Engineer: The target is an Abi family protein from Prevotellaceae, possibly a single domain: MDYDKQPINVDEQVALLQNRGLVIEDIATAKLQLRNISYFRIASYLRYMEEDRQFHHYKLGSTFEQAIDLYLFDKELRQLIFKAIQDIEISLRTKMIQIFSMEHGAFWFTNLSHSFLSCNS

The starting nanobody is: QVQLVESGGGLVQAGGSLRLSCTASGRTIDNYFVAWFRQAPGKEREFLATVRPIGGRTYYMDSVKGRFTISRDKGKNTVYLQMDSLKPEDTAVYYCTAADGRDSLKLYWGQGTQVTVSS

Predicted structure:
């Protein structure tokens, strides 16, 4: 239930991470990043740095900044992949029209338009 | 649900030693990460050291490594901070904290104990 789980403030989030042994090299920057990205989103990247799943202890020398680097890398990669998928979709659509035009000429486009216009007009 | 009480603070001369105690009530803290922080007047809270749940492995900030030792007393539901080679810059209010590994959003704080190191 969510009535006993209020979000802890950013100062408390930093203290919690340090309590668990995470190195935070720039605390002021870390607080800004926690406000802007959220603890829960960053926490999924912190899991890659855990030494022991049972105790949620971080590997020796793990830093908050490493988790941020993973987050930014993953975010940028997702944006690049999404853009590439859009470009491929547009290219495939264009090539399909070109192939139909080569087999049927511009006629299949014009014929489809005339059919719709004849029906409606 | 966990209440933490620090004790053992006081006035000590530079080069001296103190042992702080953090005793928990309400629940055992055997499965909790327990850490010490300190805060000098007008400064931000500073993390010092932490001890893992079960196994008692520890981590220290470089500023206190070799001088401070964190340990558990399982029989007394208590965590200690042994402070040796104290310096005037160690003067602060010292806080004990505890966090359950399964409840990552809950951090319990003690009320603090004053440590004053005179020149």
């Amino acid at each position: 239930m969510d009535y006993d789980k209020q979000p802890i403030n950013v100062d408390e989030q930093v203290a919690l991470l340090q309590n668990r042994g995470l190195v935070i090299e720039d605390i002021a920057t870390a607080k800004l990043q926690l406000r802007n990205i959220s603890y829960f989103r960053i926490a999924s990247y912190l899991r890659y740095m855990e030494e022991d799943r049972q105790f949620h202890h971080y590997k020796l020398g793990s830093t908050f900044e490493q988790a941020i680097d993973l987050y930014l890398f993953d975010k940028e990669l997702r944006q690049l992949i999404f853009k590439a998928i859009q470009d491929i979709e547009i290219s495939l659509r264009t090539k399909m029209i070109q192939i139909f035009s080569m087999e049927h000429g511009a006629f299949w486009f014009t014929n489809l338009s005339h059919s719709f216009l004849s029906c409606n007009s | 649900q966990v209440q933490l009480v620090e004790s053992g603070g006081g006035l000590v001369q530079a080069g001296g030693s103190l042992r702080l105690s953090c005793t928990a009530s309400g629940r055992t803290i055997d499965n909790y990460f327990v850490a010490w922080f300190r805060q000098a007047p007008g400064k931000e809270r500073e993390f010092l050291a932490t001890v893992r749940p079960i196994g008692g492995r520890t981590y220290y900030m470089d500023s206190v490594k070799g001088r401070f030792t964190i340990s558990r007393d399982k029989g007394k539901n208590t965590v200690y901070l042994q402070m040796d080679s104290l310096k005037p810059e160690d003067t602060a209010v010292y806080y004990c904290t505890a966090a359950d590994g399964r409840d990552s959003l809950k951090l319990y704080w003690g009320q603090g104990t004053q440590v004053t190191v005179s020149s």

Where does it sit?

Analyst: On the target's helix bearing Ala15, Leu16, Asn19 and Arg20, and its loop around Phe55 and His57. Numbering is sequential along each chain. Structures and binding changes alike are predictions, unconfirmed by measurement. Each mutant builds on the incumbent, the best design so far, and replaces it only with a predicted gain.

Engineer: What does T97S in CDR3 do?

Analyst: Predicted binding is stronger, making this the incumbent. Serine keeps threonine's hydrogen bond to target Asn19, and binder Ala99 now packs there too. Dropping the methyl may let this loop settle closer.

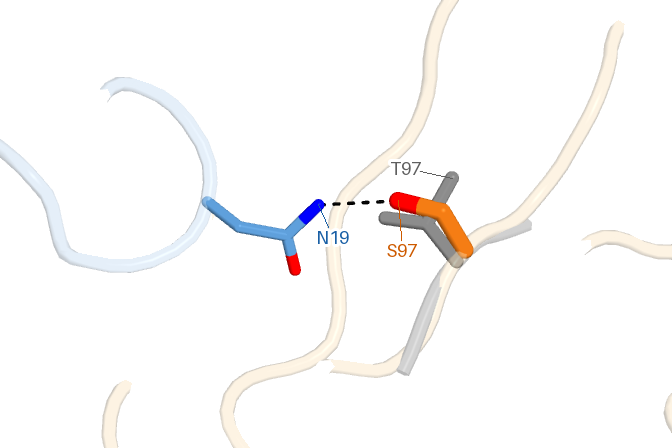
T97S beside target Asn19, with the old side chain gray, the new orange and target residues blue. These views use one predicted model apiece and draw its polar contacts as dashes; the description keeps to bonds found in a majority of the models.

Engineer: And P53V in CDR2?

Analyst: Predicted affinity is essentially unchanged. Valine gives up proline's packing on target Phe55, and binder Arg52 loses its salt bridge to target Glu51, so both seem dispensable here.

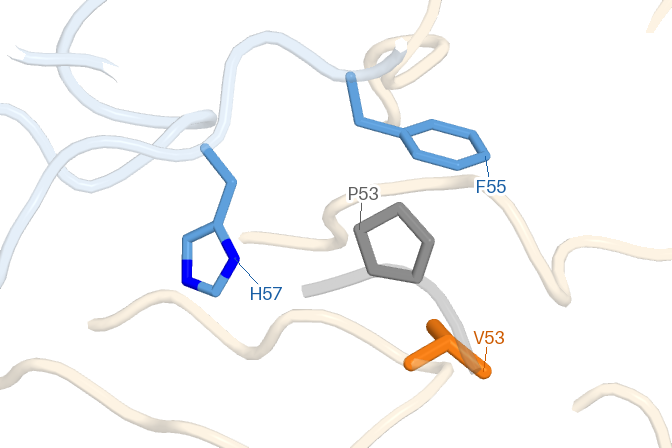
P53V with target Phe55 and His57.

Engineer: What about R57I/R102S?

Analyst: It is computed to be neutral. Binder Arg57 only grazes the target, and isoleucine makes no lasting contact. Ser102 trades arginine's packing on target Phe55 for a backbone hydrogen bond to target His56.

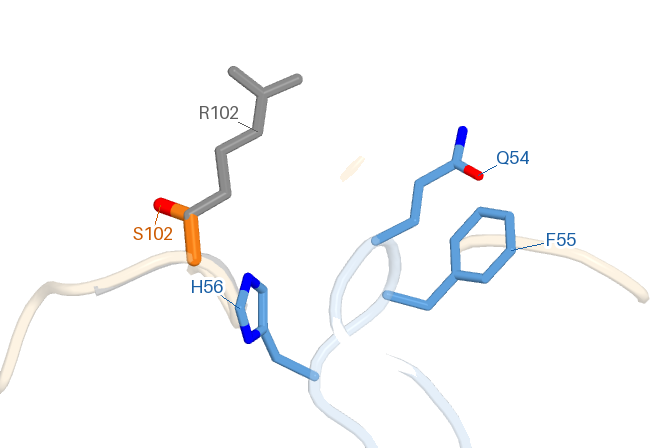
R102S with target Gln54, Phe55 and His56.

Engineer: How does G101D/S104N/L107Y fare?

Analyst: It brings a large predicted loss. Tyr107 reaches target Ile8 and Glu12 but abandons leucine's hold on Ala15 and Leu16. Asn104 keeps its backbone bond. Asp101 settles against target Phe55 as three other binder residues leave it, suggesting displacement, though no swap is isolated.

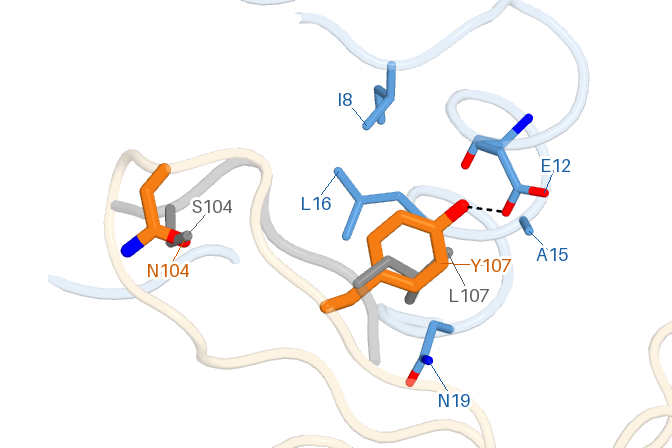
L107Y and S104N with target Ile8, Glu12, Ala15, Leu16 and Asn19.

Engineer: Y59F/L107V?

Analyst: Predicted binding holds level. Phe59 rests on target Val23 as tyrosine does, so the hydroxyl seems unnecessary. The shorter Val107 retains only target Leu16, with new packing by binder Phe37 and Leu105 perhaps compensating.

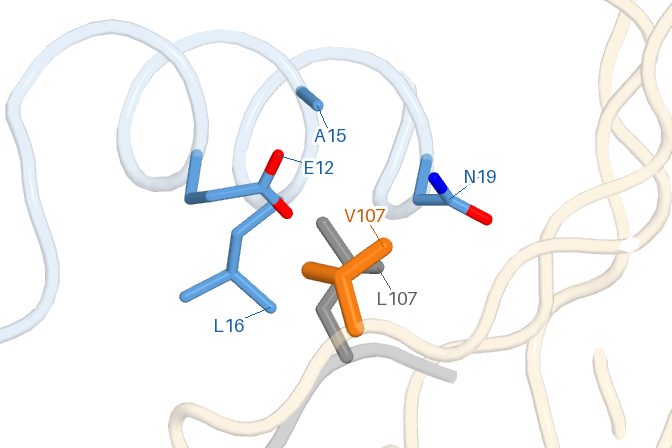
L107V with target Glu12, Ala15, Leu16 and Asn19.

Engineer: What happens with F33Y/A99S?

Analyst: The modelled interface improves, and both swaps carry forward. In CDR1, Tyr33 keeps the ring packing on target Asn19 and Arg20 and adds hydrogen bonds to His57 and the Phe55 backbone. Ser99 turns alanine's packing on target Asn19 into a hydrogen bond. Both hydroxyls find polar partners, so either may contribute.

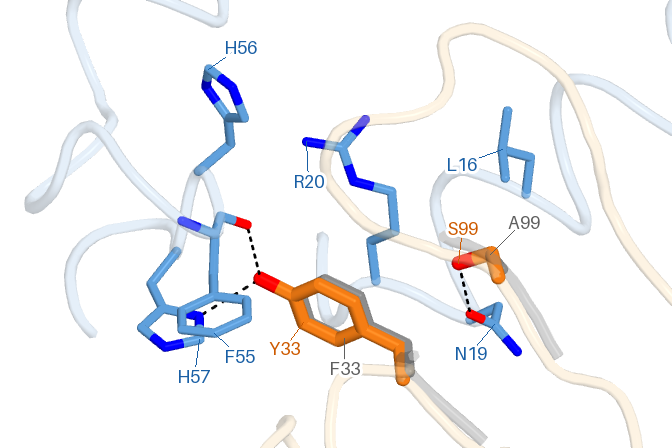
F33Y and A99S with target Asn19, Arg20, Phe55 and His57.

Engineer: And P53Q/Y59K/L105Y?

Analyst: Predicted affinity is lower. Gln53 loses proline's contacts with target Phe55 and His57, Lys59 still reaches target Val23, and Tyr105 keeps target Tyr39 but not Ile8. Reduced nonpolar packing is a plausible cause.

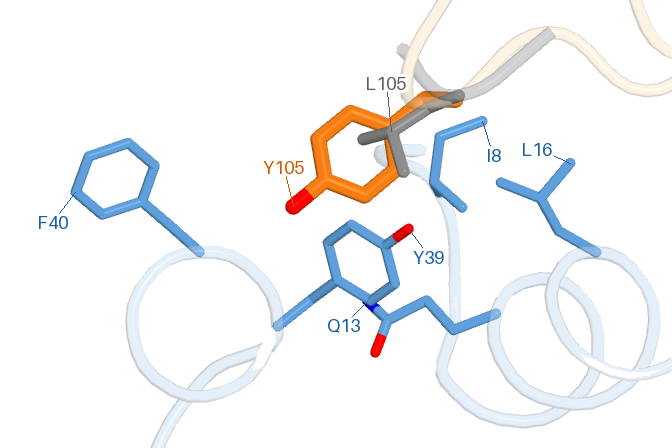
L105Y with target Ile8, Leu16, Tyr39 and Phe40.

Engineer: What of Y59F/A98D?

Analyst: It is computed to be strongly unfavorable. Phe59 still meets target Val23, and position 98 only brushes target Asn19 either way, so contacts explain little. Since Y59F appears in a neutral mutant, I suspect the aspartate, whose charge may disturb the base of CDR3.

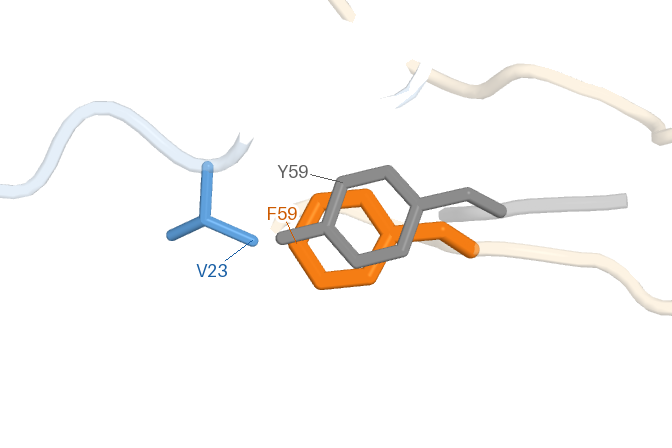
Y59F beside target Val23.

Engineer: R102G/L105D/K106R?

Analyst: There is no clear predicted change. Position 102 stays marginal, and Arg106 gives up lysine's packing on target Tyr3. Asp105 loses target Ile8 but meets Leu16 and hydrogen-bonds to Tyr39, so this spot apparently accepts a polar group.

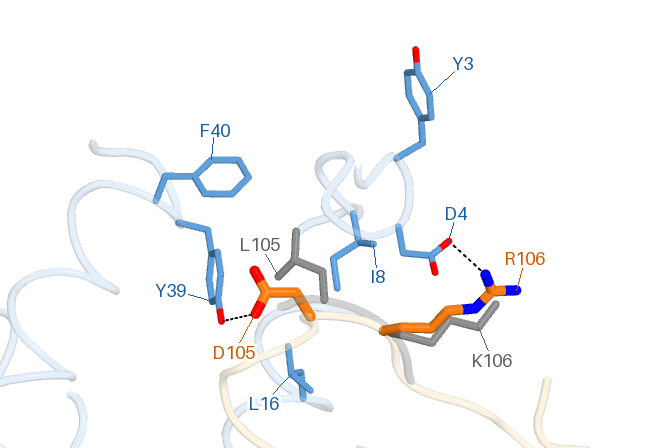
L105D and K106R with target Tyr3, Ile8, Leu16 and Tyr39.

Engineer: How about P53V/S97A?

Analyst: Predicted binding is much weaker. Ala97 keeps the backbone bond to target Asn19 but has no hydroxyl for the second bond. Val53 leaves target Phe55 and His57, and binder Tyr33 loses its bond to that loop's backbone. P53V alone is neutral on an earlier incumbent, which points toward the hydroxyl without proving it.

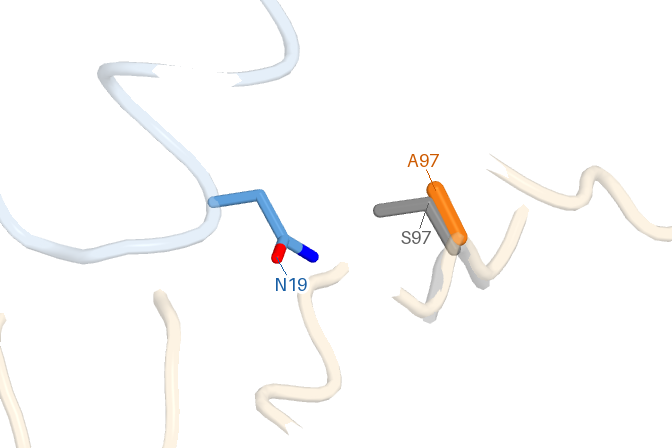
S97A beside target Asn19.

Engineer: And S97T/R102G?

Analyst: Predicted affinity stays about the same. Threonine preserves both bonds to target Asn19, and Gly102 gains a backbone bond to target Arg20. Serine's earlier advantage may depend on context or be offset here.

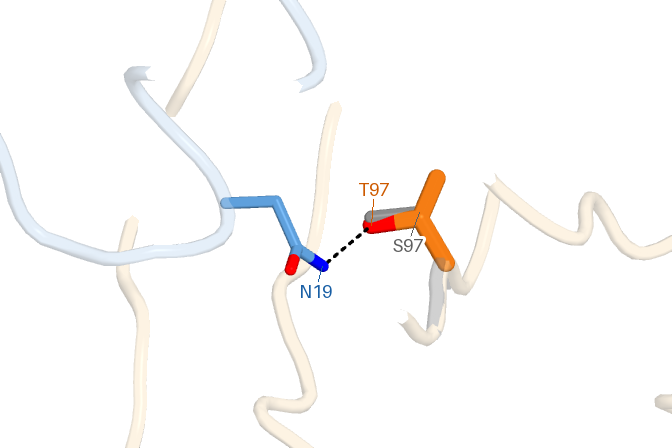
S97T beside target Asn19.

Engineer: What does I54G/D100R/R102G give?

Analyst: A predicted gain, so this becomes the incumbent. The three old residues make little contact, whereas Arg100 and Gly102 bond to target Arg20 through their backbones, as binder Ser104 now does. Gly54 skims the target loop, and neighboring Pro53 gains a backbone bond to target His57. A better loop fit seems likely, but R102G also appears in two neutral mutants, and no swap earns sole credit.

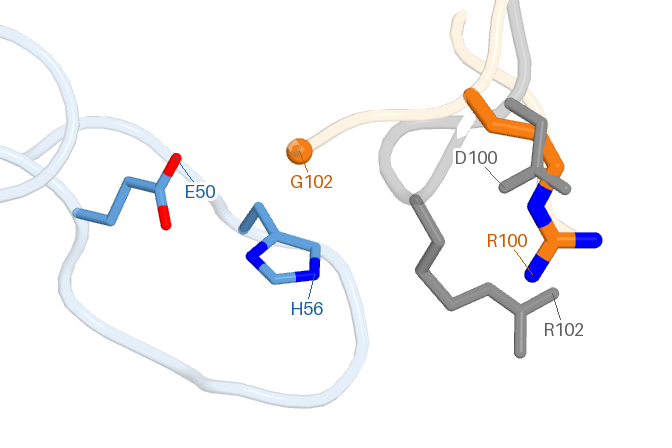
R102G and D100R with target Glu50 and His56, the old binder laid onto the new pose.

Engineer: L107Q?

Analyst: The modelled interface is about as good. Glutamine keeps leucine's packing on target Ala15 and Leu16 and bonds to their backbone, perhaps balancing the bonds that binder Arg45 and Trp109 lose to target Glu12.

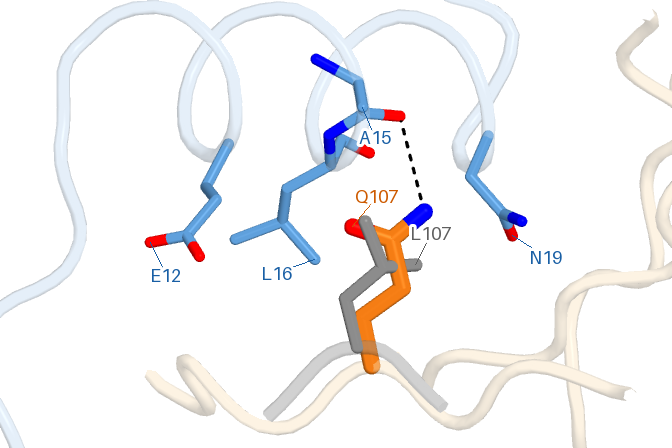
L107Q with target Glu12, Ala15, Leu16 and Asn19.

Engineer: What about S99N/R100K/G102D?

Analyst: The modelled interface deteriorates. Asn99 bonds to target Arg20 instead of Asn19, Lys100 loses the backbone bond to Arg20, and Asp102 keeps its own. Binder Ser97 also loses a bond to target Asn19, and binder Asp103 its salt bridge to target Arg47, suggesting that CDR3 shifts.

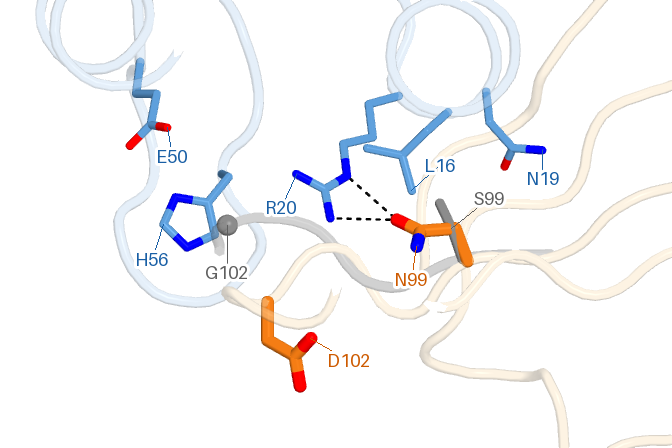
S99N and G102D with target Asn19, Arg20, Glu50 and His56.

Engineer: And Y33R/R52G/S97N?

Analyst: Predicted affinity is far lower. Arg33 packs much as tyrosine does but lacks its bonds to the target loop's backbone. Gly52 forfeits arginine's hold on target Glu51 and His57, and Asn97 keeps only one bond to target Asn19. Any of these could matter.

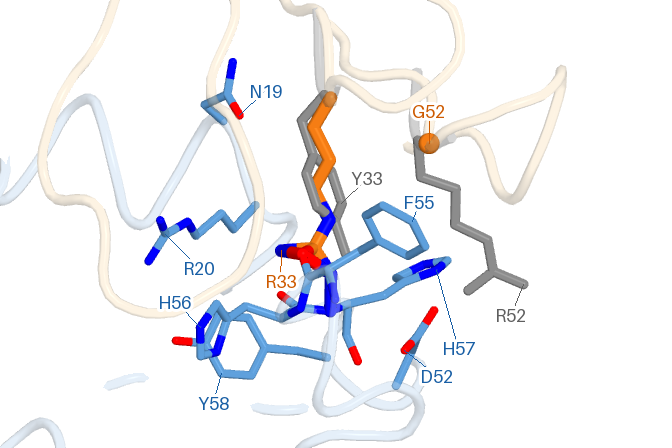
Y33R and R52G with target Asn19, Arg20, Phe55 and His57.

Engineer: What does Y33S do alone?

Analyst: It causes a large predicted loss. Serine hydrogen-bonds to target Asn19 but loses tyrosine's contacts with Arg20, Phe55 and His57. A hydroxyl apparently cannot replace a ring that spans helix and loop.

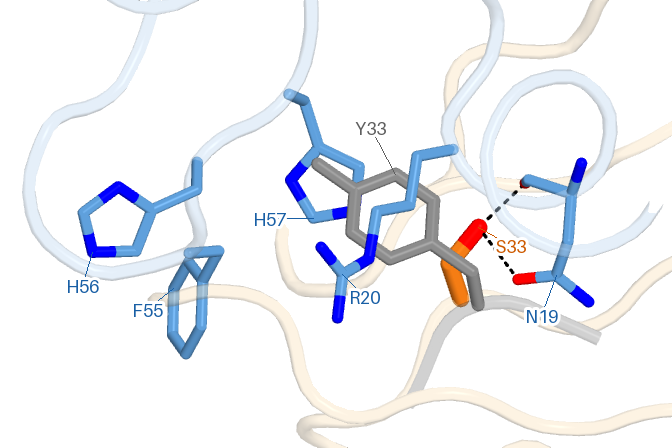
Y33S with target Asn19, Arg20, Phe55 and His57.

Engineer: S104Q?

Analyst: It is computed to make little difference. Position 104 bonds to target Arg20 through its backbone, which glutamine supplies just as serine does.

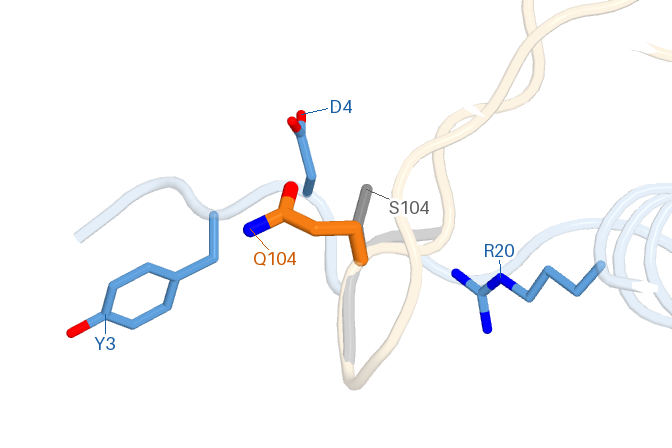
S104Q with target Tyr3, Asp4 and Arg20.

Engineer: How does S97K/G101N/S104A fare?

Analyst: Predicted binding is far weaker, and the pose is too uncertain to read new contacts. In the incumbent, Ser97 bonds to target Asn19, Ser104 bonds to target Arg20, and Gly101 skims the surface. Lysine may not fit at 97, but that is conjecture.

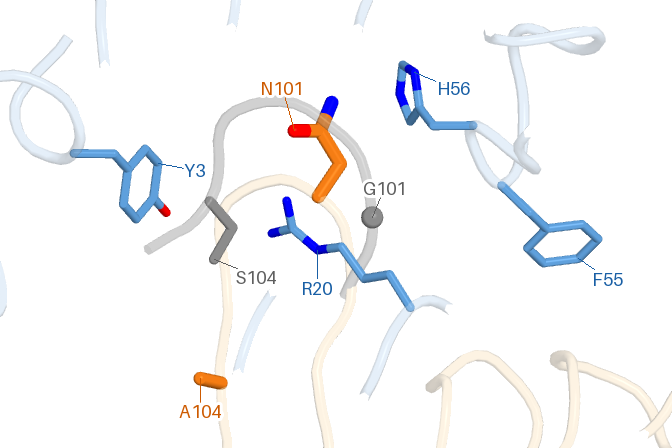
G101N and S104A with target Arg20, Phe55 and His56, the mutant laid onto the incumbent's pose.

Engineer: And Y33N/G102R?

Analyst: The pair is computed to be unfavorable. Asn33 keeps most of tyrosine's contacts, though without a ring. Arg102 trades glycine's bond to target Arg20 for one to His56 and approaches target Arg53, where like charges may repel. Binder Arg100 also loses its bond to target Arg20.

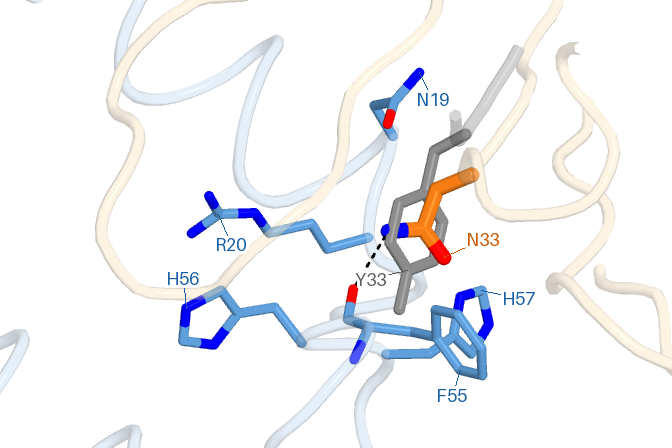
Y33N with target Asn19, Arg20, Phe55 and His57.

Engineer: Which design comes out best overall?

Analyst: The one carrying F33Y/I54G/T97S/A99S/D100R/R102G, with much stronger predicted binding than the start and a confidently modelled interface: QVQLVESGGGLVQAGGSLRLSCTASGRTIDNYYVAWFRQAPGKEREFLATVRPGGGRTYYMDSVKGRFTISRDKGKNTVYLQMDSLKPEDTAVYYCSASRGGDSLKLYWGQGTQVTVSS

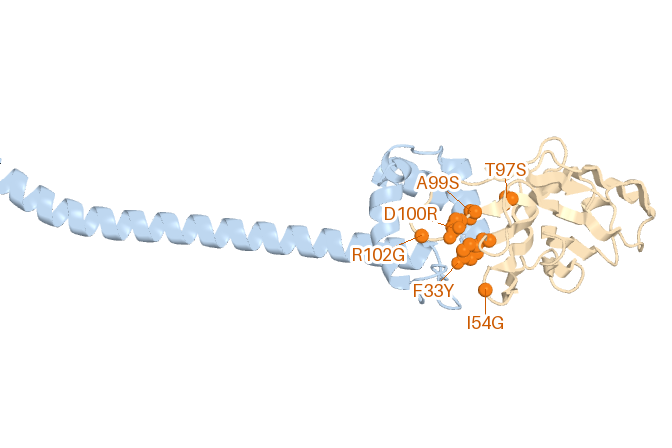
The final complex, target pale blue and binder pale orange, with side chains that differ from the start as orange spheres.

Engineer: So what does this target want from a binder?

Analyst: The predictions favor small hydroxyl side chains at binder positions 97 and 99, bonding to target Asn19, and tyrosine at 33, bridging the target's helix and loop. They favor a CDR3 that offers backbone groups to target Arg20, as with Arg100 and Gly102, accompanied by Gly54 in CDR2.

Around this core, binder Arg52 meets target Glu51 and His57, binder Asp103 pairs with target Arg47, and framework Phe37, Phe47 and Trp109 lie along the helix. Binder positions 104 and 107 are more forgiving, accepting glutamine with little predicted change.

The clearest thing to avoid is shrinking Tyr33 to serine. Mutants that remove the hydroxyl at 97, put aspartate at 98 or replace Gly101 also show large predicted losses, though always alongside other swaps.